Reshaping a minibinder against a Thermotogae flavodoxin

The target was a flavodoxin from Thermotogae, a member of a family of small electron-transfer proteins. The site spanned several loops and the neighbouring helices and strands, where aromatic and aliphatic side chains lay among many arginines, lysines and histidines.

Target sequence: MKSILIYSTLTGNTKKVAESIKEVMPENTDFISIDEAKNIENFDDYDFITIGYWVDRGTADKKTLEVLKNIKNKKIAFFFTLGAYPDSEHAQKCVDRFEELMKNNNNEVLGHFHCQGKIDPRLAEKFKNLPPDHPHAMNEERKKRHAEAAKHPNDEDFQKAKDTFSKILSNI

The starting binder was a helical protein of 64 residues: KKTPEELLFEDDEIRYLFQQDAGVQGTVEELEDLFEKADDPEAKKQLVALFETFMRGFFPELLQ

A model of the two together, with the target as the first chain:
């Protein structure tokens, strides 16, 4: 079996998860960034494709979406990091949207993983300075969510990602 | 420095930051959708002013 693991990241959260998943992938798995993946015209040589990305507009980021156009009739798995709670409605919508994109190209989704990622301080600090009547002013719910996200991705997340992908690989 | 619409639509750093909070991401999605659907130059101009006001709350240092 020949596989490839493609990751798209800006701040490294998704890459850290990708590095953990690589530890359980077949040793000959190609491990490339989304920027490198743009040079691949077709994925015919791969039996299994793993895609990790950051969420943009409730789905994969723009660079990832462009590469996905060339992925058809394949077995795939995916992962992402986000600020929202992993069991939230938003997280589920992100999962459903990506699965639909894969189905539209006749791909078989074998599984996925997602976890929270630390919210960048550049954004987190801005909430503290918003006036109380701002639509996005800091409140107790947002404060709690940001504090939880600050703990991720962590060793527990990395182990869960590895367990998930080990299981996916055992069922190929 | 970038315009408000360049920051909101084309700056991957800003888009990455905003997607990290679900409430903020929802607002960004709505603004982007309205801007893409607007045919009228005056409507687009009003939306850009709204983008600027929104951005000023978060990143006033990035506005011209």
């Amino acid at each position: 079996m020949k596989s490839i693991l493609i990751y798209s990241t800006l701040t490294g959260n998704t890459k850290k998860v990708a590095e953990s998943i690589k530890e359980v992938m077949p040793e000959n798995t190609d491990f490339i960034s989304i920027d490198e993946a743009k040079n691949i015209e077709n994925f015919d040589d791969y039996d299994f494709i793993t895609i990790g990305y950051w969420v943009d507009r409730g789905t994969a980021d723009k660079k990832t979406l462009e590469v996905l156009k060339n992925i058809k009739n394949k077995k795939i798995a995916f992962f992402f990091t986000l600020g929202a709670y992993p069991d939230s409605e938003h997280a589920q919508k992100c999962v459903d949207r990506f699965e639909e994109l894969m189905k539209n190209n006749n791909n078989e989704v074998l599984g996925h993983f997602h976890c929270q990622g630390k919210i960048d301080p550049r954004l987190a600090e801005k909430f503290k300075n918003l006036p109380p009547d701002h639509p996005h002013a800091m409140n107790e719910e947002r404060k709690k969510r940001h504090a939880e996200a600050a703990k991720h991705p962590n060793d527990e997340d990395f182990q869960k990602a590895k367990d998930t992908f080990s299981k996916i690989l055992s069922n190929i | 420095k970038k315009t408000p619409e360049e920051l909101l639509f084309e700056d991957d750093e800003i888009r990455y930051l905003f997607q990290q909070d679900a409430g903020v991401q929802g607002t960004v999605e709505e603004l982007e959708d309205l801007f893409e659907k607007a045919d009228d130059p005056e409507a687009k101009k009003q939306l850009v002013a709204l983008f600027e006001t929104f951005m000023r709350g978060f990143f006033p240092e990035l506005l011209q």

Every structure described here, and every gain or loss in binding, was computed rather than measured. Each mutant was made from the parent sequence, meaning the best design up to that point, and was compared with it. Replacements were always in the binder.

The first mutant changed R to W at position 15 and L to H at position 17, both in helix 2. R15 had formed a salt bridge with target D56 and lain against R57, while L17 had rested on target D120, R122 and L123. Predicted affinity fell. No reliable bound arrangement emerged, so the loss of a charge pair and a nonpolar contact was only a possible cause.

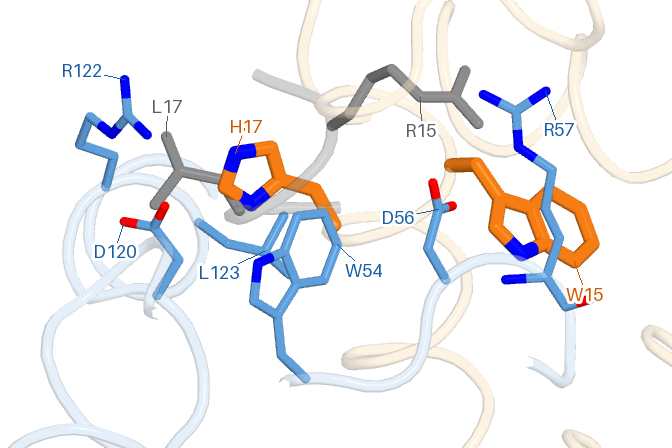
R to W at position 15 and L to H at position 17 near target D56, R57, D120 and L123, with old side chains gray, new ones orange and target residues blue. Throughout, dashed lines are the polar contacts of just the one model drawn; a bond that most other predictions lack is treated as absent in the text.

Next came Q to R at position 19 and T to G at position 27. In helix 2, Q19 had touched target W54 and V55, and in helix 3, T27 had hydrogen-bonded to target H136. The pair was predicted to impair binding, and the binder's placement became uncertain. Arginine may have been unwelcome near target R57, or glycine may have loosened helix 3.

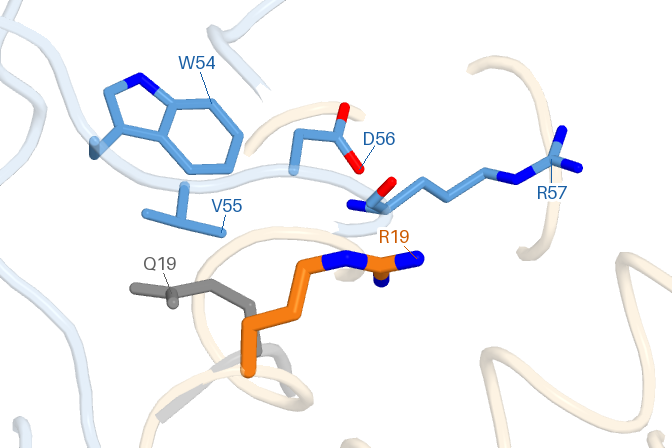
Q to R at position 19, with target W54, V55, D56 and R57.

A single replacement, E to R at position 13, reversed the charge of a helix 2 residue that had formed a salt bridge with target R122. It was expected to hurt, and it gave no dependable model of the complex. In this parent sequence, the bridge may have helped hold the helix in place.

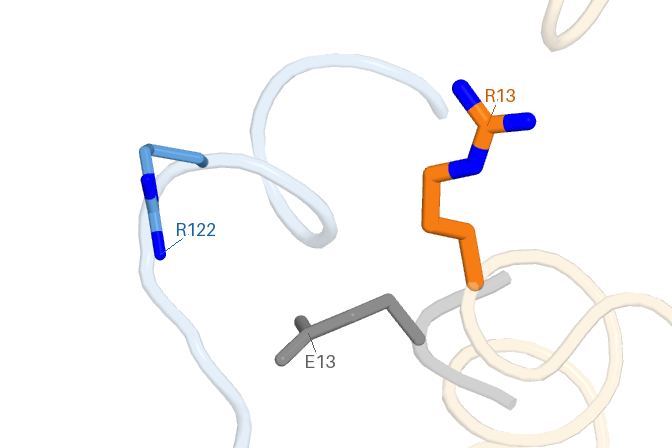
E to R at position 13, with target R122.

Another mutant combined D to P at position 12, L to I at position 17 and E to L at position 61. D12 had grazed target L10 and W54, L17 had lain on target D120, R122 and L123, and the binder's loop residue E61 had paired with target K126. Predicted affinity fell, with no clear binding mode. Proline and beta-branched isoleucine can both disfavor a helix, but their effects could not be separated from the removal of the salt bridge.

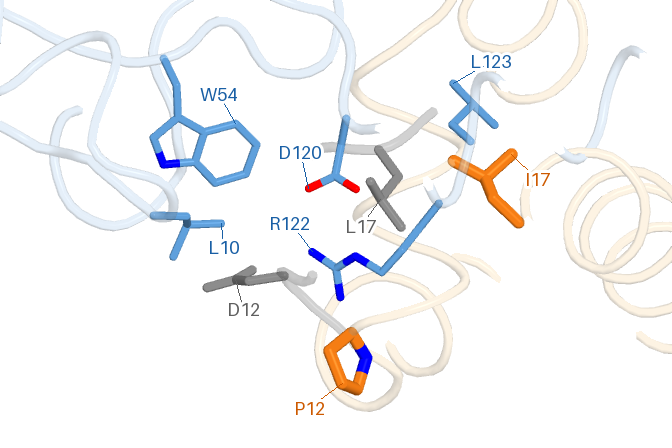
D to P at position 12 and L to I at position 17, overlaid on the parent's pose, with target L10, W54, D120, R122 and L123.

The replacement D to L at position 21 altered a helix 2 residue that had touched target F127, formed salt bridges with R142 and R145, and hydrogen-bonded to H146. Predicted affinity rose sharply, and this mutant became the parent sequence. The binder shifted, with L21 settling against target F127 and H136. Binder Q19 and Q20 gained hydrogen bonds to the target backbone at R57 and K118, and binder Q25 gained one to target H136, although some packing elsewhere was lost. Aspartate is costly to strip of water and forms helices poorly, so leucine probably suited this aromatic patch well enough to outweigh the lost bridges.

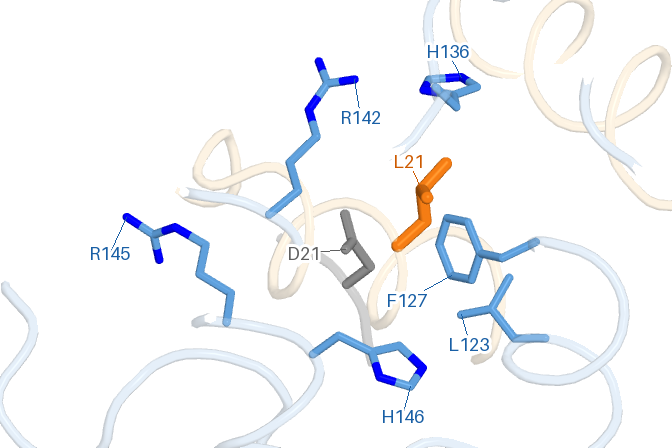
D to L at position 21, with target F127, H136, R142, R145 and H146.

On that background came Y to D at position 16 and G to F at position 23, both in helix 2. Y16 had covered target L10, T11 and W54 and hydrogen-bonded to T11 and N13, whereas G23 had only brushed target G83 and R145. The combination was predicted to impair binding severely. Without a trustworthy pose, the contacts offered no explanation.

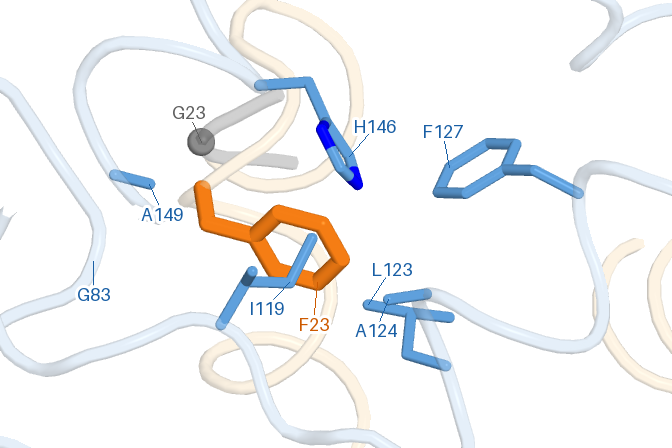
G to F at position 23, overlaid on the parent's pose, with target G83, I119, F127, H146 and A149.

Y to D at position 16 was then paired with L to Q at position 17, changing both the tyrosine on target L10, T11 and W54 and the leucine on target D120, R122 and L123. The modelled interface deteriorated greatly. D16 still touched target L10 and W54, and Q17 met target L123 and the backbone of D120. However, the binder moved, parting its E13 from target R122 and its L21 from target F127. Making both neighbours more polar at once may have unseated the helix.

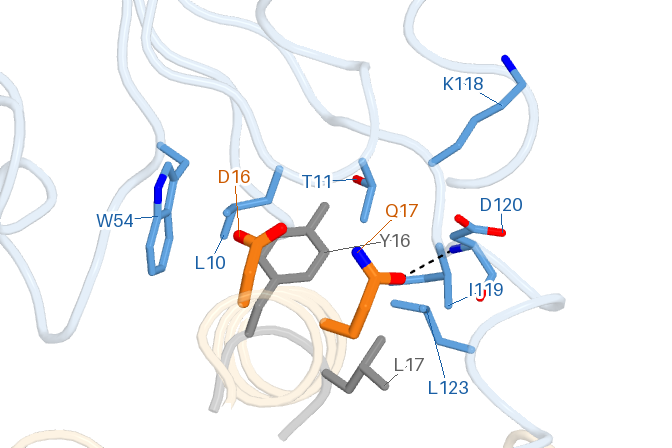
Y to D at position 16 and L to Q at position 17, with target L10, T11, W54, D120 and L123.

The next mutant carried E to R at position 13, L to Q at position 17 and G to F at position 23. E13 had touched target L10 and paired with R122, L17 had sat against target D120, R122 and L123, and G23 had skimmed target G83 and R145. Predicted affinity fell steeply, and the binder found no convincing placement. Changing both E13 and L17 may have weakened its hold around target R122.

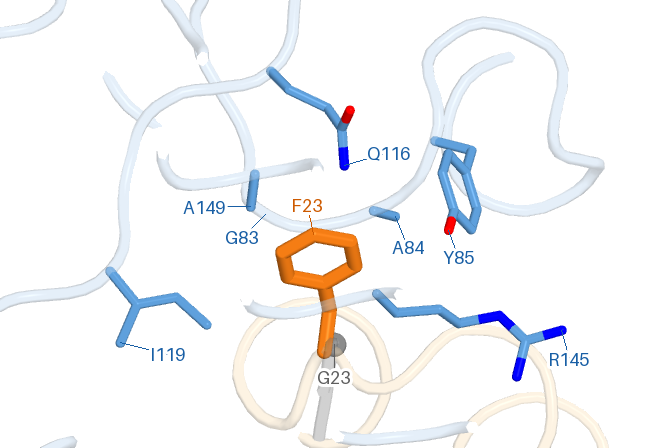
G to F at position 23, with target G83, A84, Y85, R145 and A149.

A related mutant kept L17 and made only E to R at position 13 and G to F at position 23, replacing the partner of target R122 and the glycine near target G83 and R145. This was also expected to hurt badly, and the pose again remained unresolved. Keeping the leucine was evidently not enough to rescue the pair.

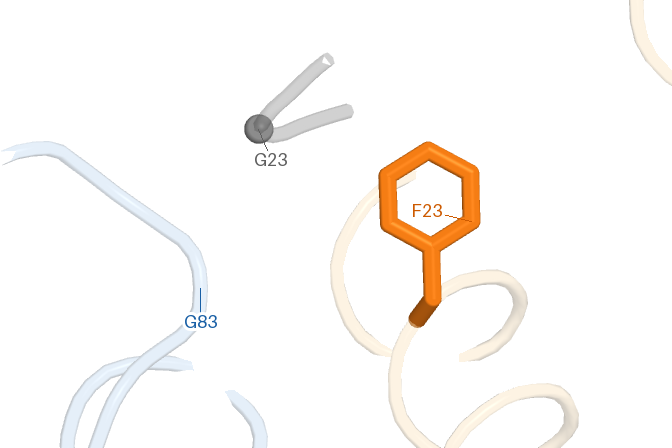
G to F at position 23, overlaid on the parent's pose, with target G83.

The replacement V to A at position 24 shortened a helix 2 side chain that had nestled against target I119 and H146. It was predicted to impair binding. A24 touched target F127 instead, and binder E32 gained contact with target G58 and H90, but binder E13 lost its salt bridge and L17 its packing with target R122. The smaller side chain may have let the helix settle less favorably.

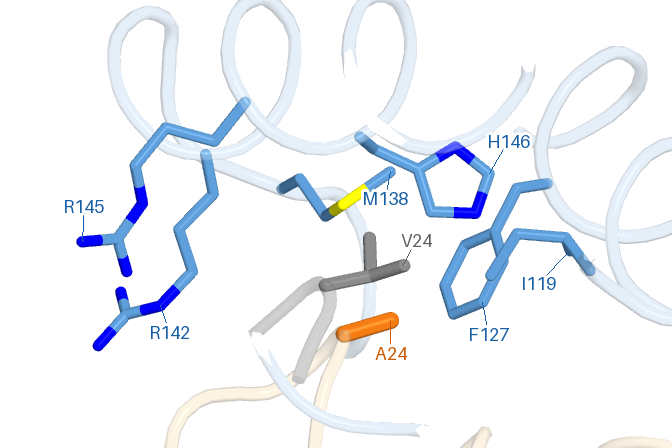
V to A at position 24, with target I119, F127, M138 and H146.

Near the binder's C terminus, F to Y at position 58 was combined with E to R at position 61. F58, in helix 4, had lain among target L123, K126, F127, L130 and H136, while E61 had made only glancing contact with target K126. The modelled interface deteriorated. Y58 just reached target L130, and R61 had no lasting partner. The added hydroxyl may have suited this largely nonpolar patch poorly, though a positive charge near target K126 could also have contributed.

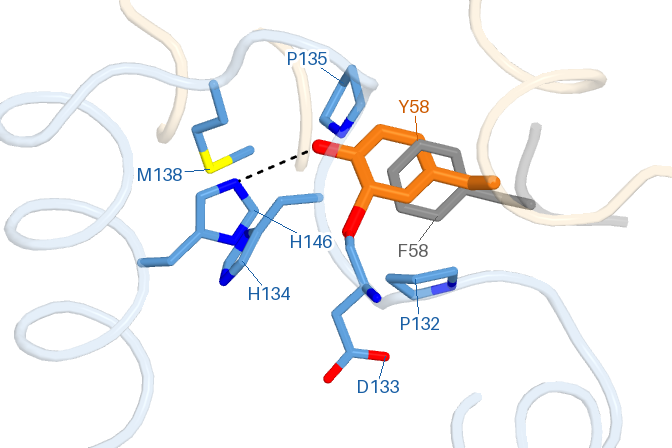
F to Y at position 58, with the parent overlaid on the mutant's pose, near target P132, H134, P135 and M138.

The same residues, the ring by target F127 and the glutamate near target K126, were then changed from F to V at position 58 and from E to T at position 61. Predicted affinity fell by a wide margin. V58 made no persistent contact, T61 touched target M138, and the binder slid so that its D11 and E13 paired with target K126. Both mutants suggested that phenylalanine helped anchor helix 4, although neither changed it alone.

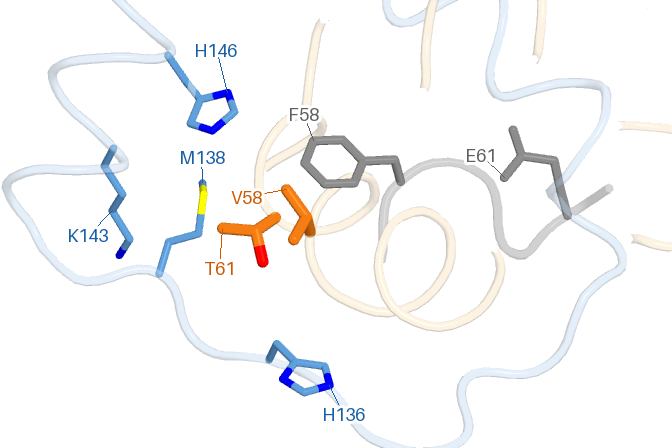
F to V at position 58 and E to T at position 61, with the parent overlaid on the mutant's pose, near target H136, M138, K143 and H146.

Another mutant joined E to R at position 13 and G to F at position 23 with E to A at position 36. E13 had paired with target R122, G23 had brushed target G83 and R145, and E36, in helix 3, had formed a salt bridge with target R97. The combination was predicted to improve binding, and all three replacements entered the parent sequence. R13 lay against target L10 and hydrogen-bonded to its backbone. F23 spread over target G83, A84, Y85 and R145, while A36 had no stable contact.

Only position 36 distinguished this mutant from the earlier double replacement at positions 13 and 23, so alanine made the difference in this setting. Its contacts did not explain why. It may have steadied helix 3, or released a tether and allowed the new arginine and phenylalanine to fit.

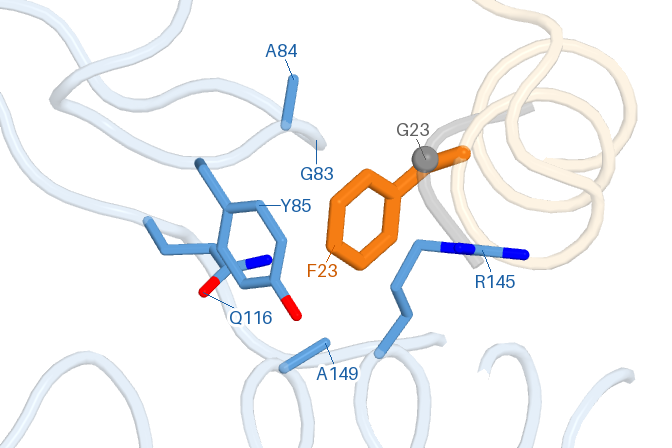
G to F at position 23, with target G83, A84, Y85, Q116, R145 and A149.

From there, Y to D at position 16 was combined with E to D at position 32. Y16 by now touched only target L10 and W54, and E32, in helix 3, lay on target H90 and paired with R97. Predicted affinity rose, and both replacements were carried forward. D16 stayed against target L10 and W54, while D32 kept its partners and added a salt bridge to target K93. The shorter acid may have fitted better between these basic residues. The tyrosine may also have become easier to spare, having already lost contacts it held when earlier mutants removed it. Neither replacement could be credited alone.

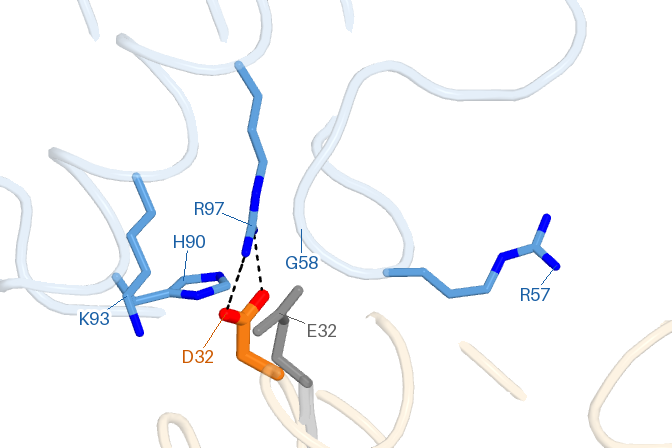
E to D at position 32, with target H90, K93 and R97.

Within helix 2, I to M at position 14 came together with F to D at position 23. I14 had made no regular contact, whereas F23 had covered target G83, A84, Y85, R145 and A149. The pair was expected to hurt. D23 still touched target G83 and A84 and kept its backbone hydrogen bond to R145, but the packing against Y85, R145 and A149 disappeared. Losing the ring's broad surface was the likelier cause, though the methionine could not be ruled out.

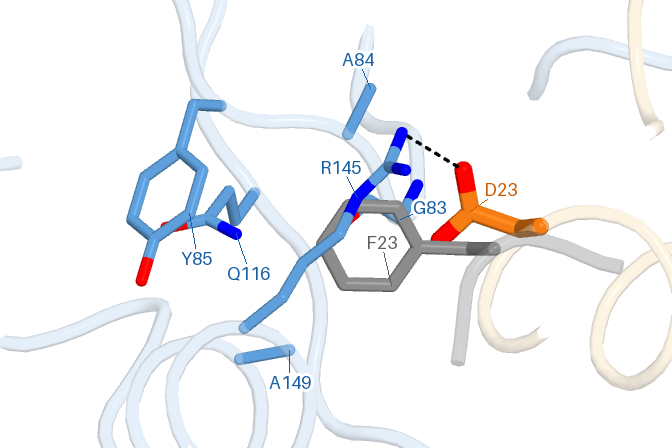
F to D at position 23, with target G83, A84, Y85, R145 and A149.

The replacement G to F at position 26 lay in the loop between helices 2 and 3, where glycine had scarcely reached target R145. The modelled interface deteriorated. F26 likewise only grazed that arginine. Binder Q25 gained contact with target F127, but binder F23, V24 and E29 lost their interactions with target A149, M138 and K93, respectively. The turn may have needed glycine's flexibility.

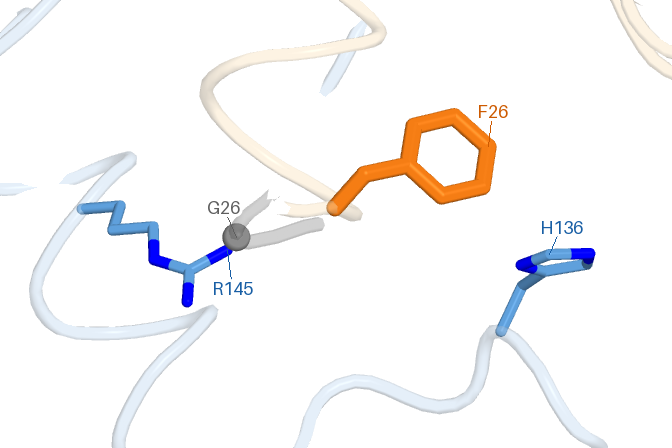
G to F at position 26, with target H136 and R145.

The best design overall carried E to R at position 13, Y to D at position 16, D to L at position 21, G to F at position 23, E to D at position 32 and E to A at position 36. Its interface was modelled with confidence, and it was predicted to bind far better than the starting binder.

Final sequence: KKTPEELLFEDDRIRDLFQQLAFVQGTVEELDDLFAKADDPEAKKQLVALFETFMRGFFPELLQ

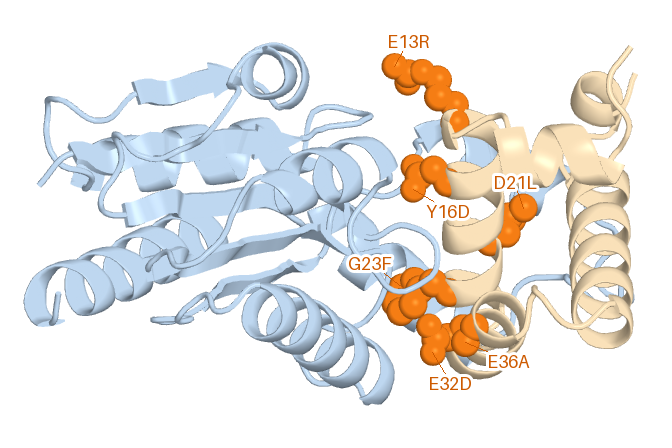
The whole final complex, with the target pale blue, the binder pale orange and the side chains that differ from the start as orange spheres.

Against this target, the predictions favored a helix 2 with nonpolar side chains toward its end: leucine at position 21 by target L123, phenylalanine at 23 across the target's G83 to Y85 loop, and valine at 24 among target F127, M138 and H146. The leucine had the clearest support, since it brought a large predicted gain alone. Binder Q19 and Q20 supplied hydrogen bonds to the target backbone, while R15 and L17 stayed against target D56 and D120. Beyond that helix, the favored design held an aspartate at position 32 facing target K93 and R97, and a phenylalanine at 58 against target F127, L130 and H136.

The predictions argued against shrinking position 24 or putting a bulky ring at 26, and every mutant that altered binder L17 or F58 fared worse, though always with other replacements present. Other preferences depended on context. Arginine at 13 and phenylalanine at 23 were favored only alongside alanine at 36, and aspartate at 16 only on that background and together with aspartate at 32, so the predictions supported keeping these residues as a set.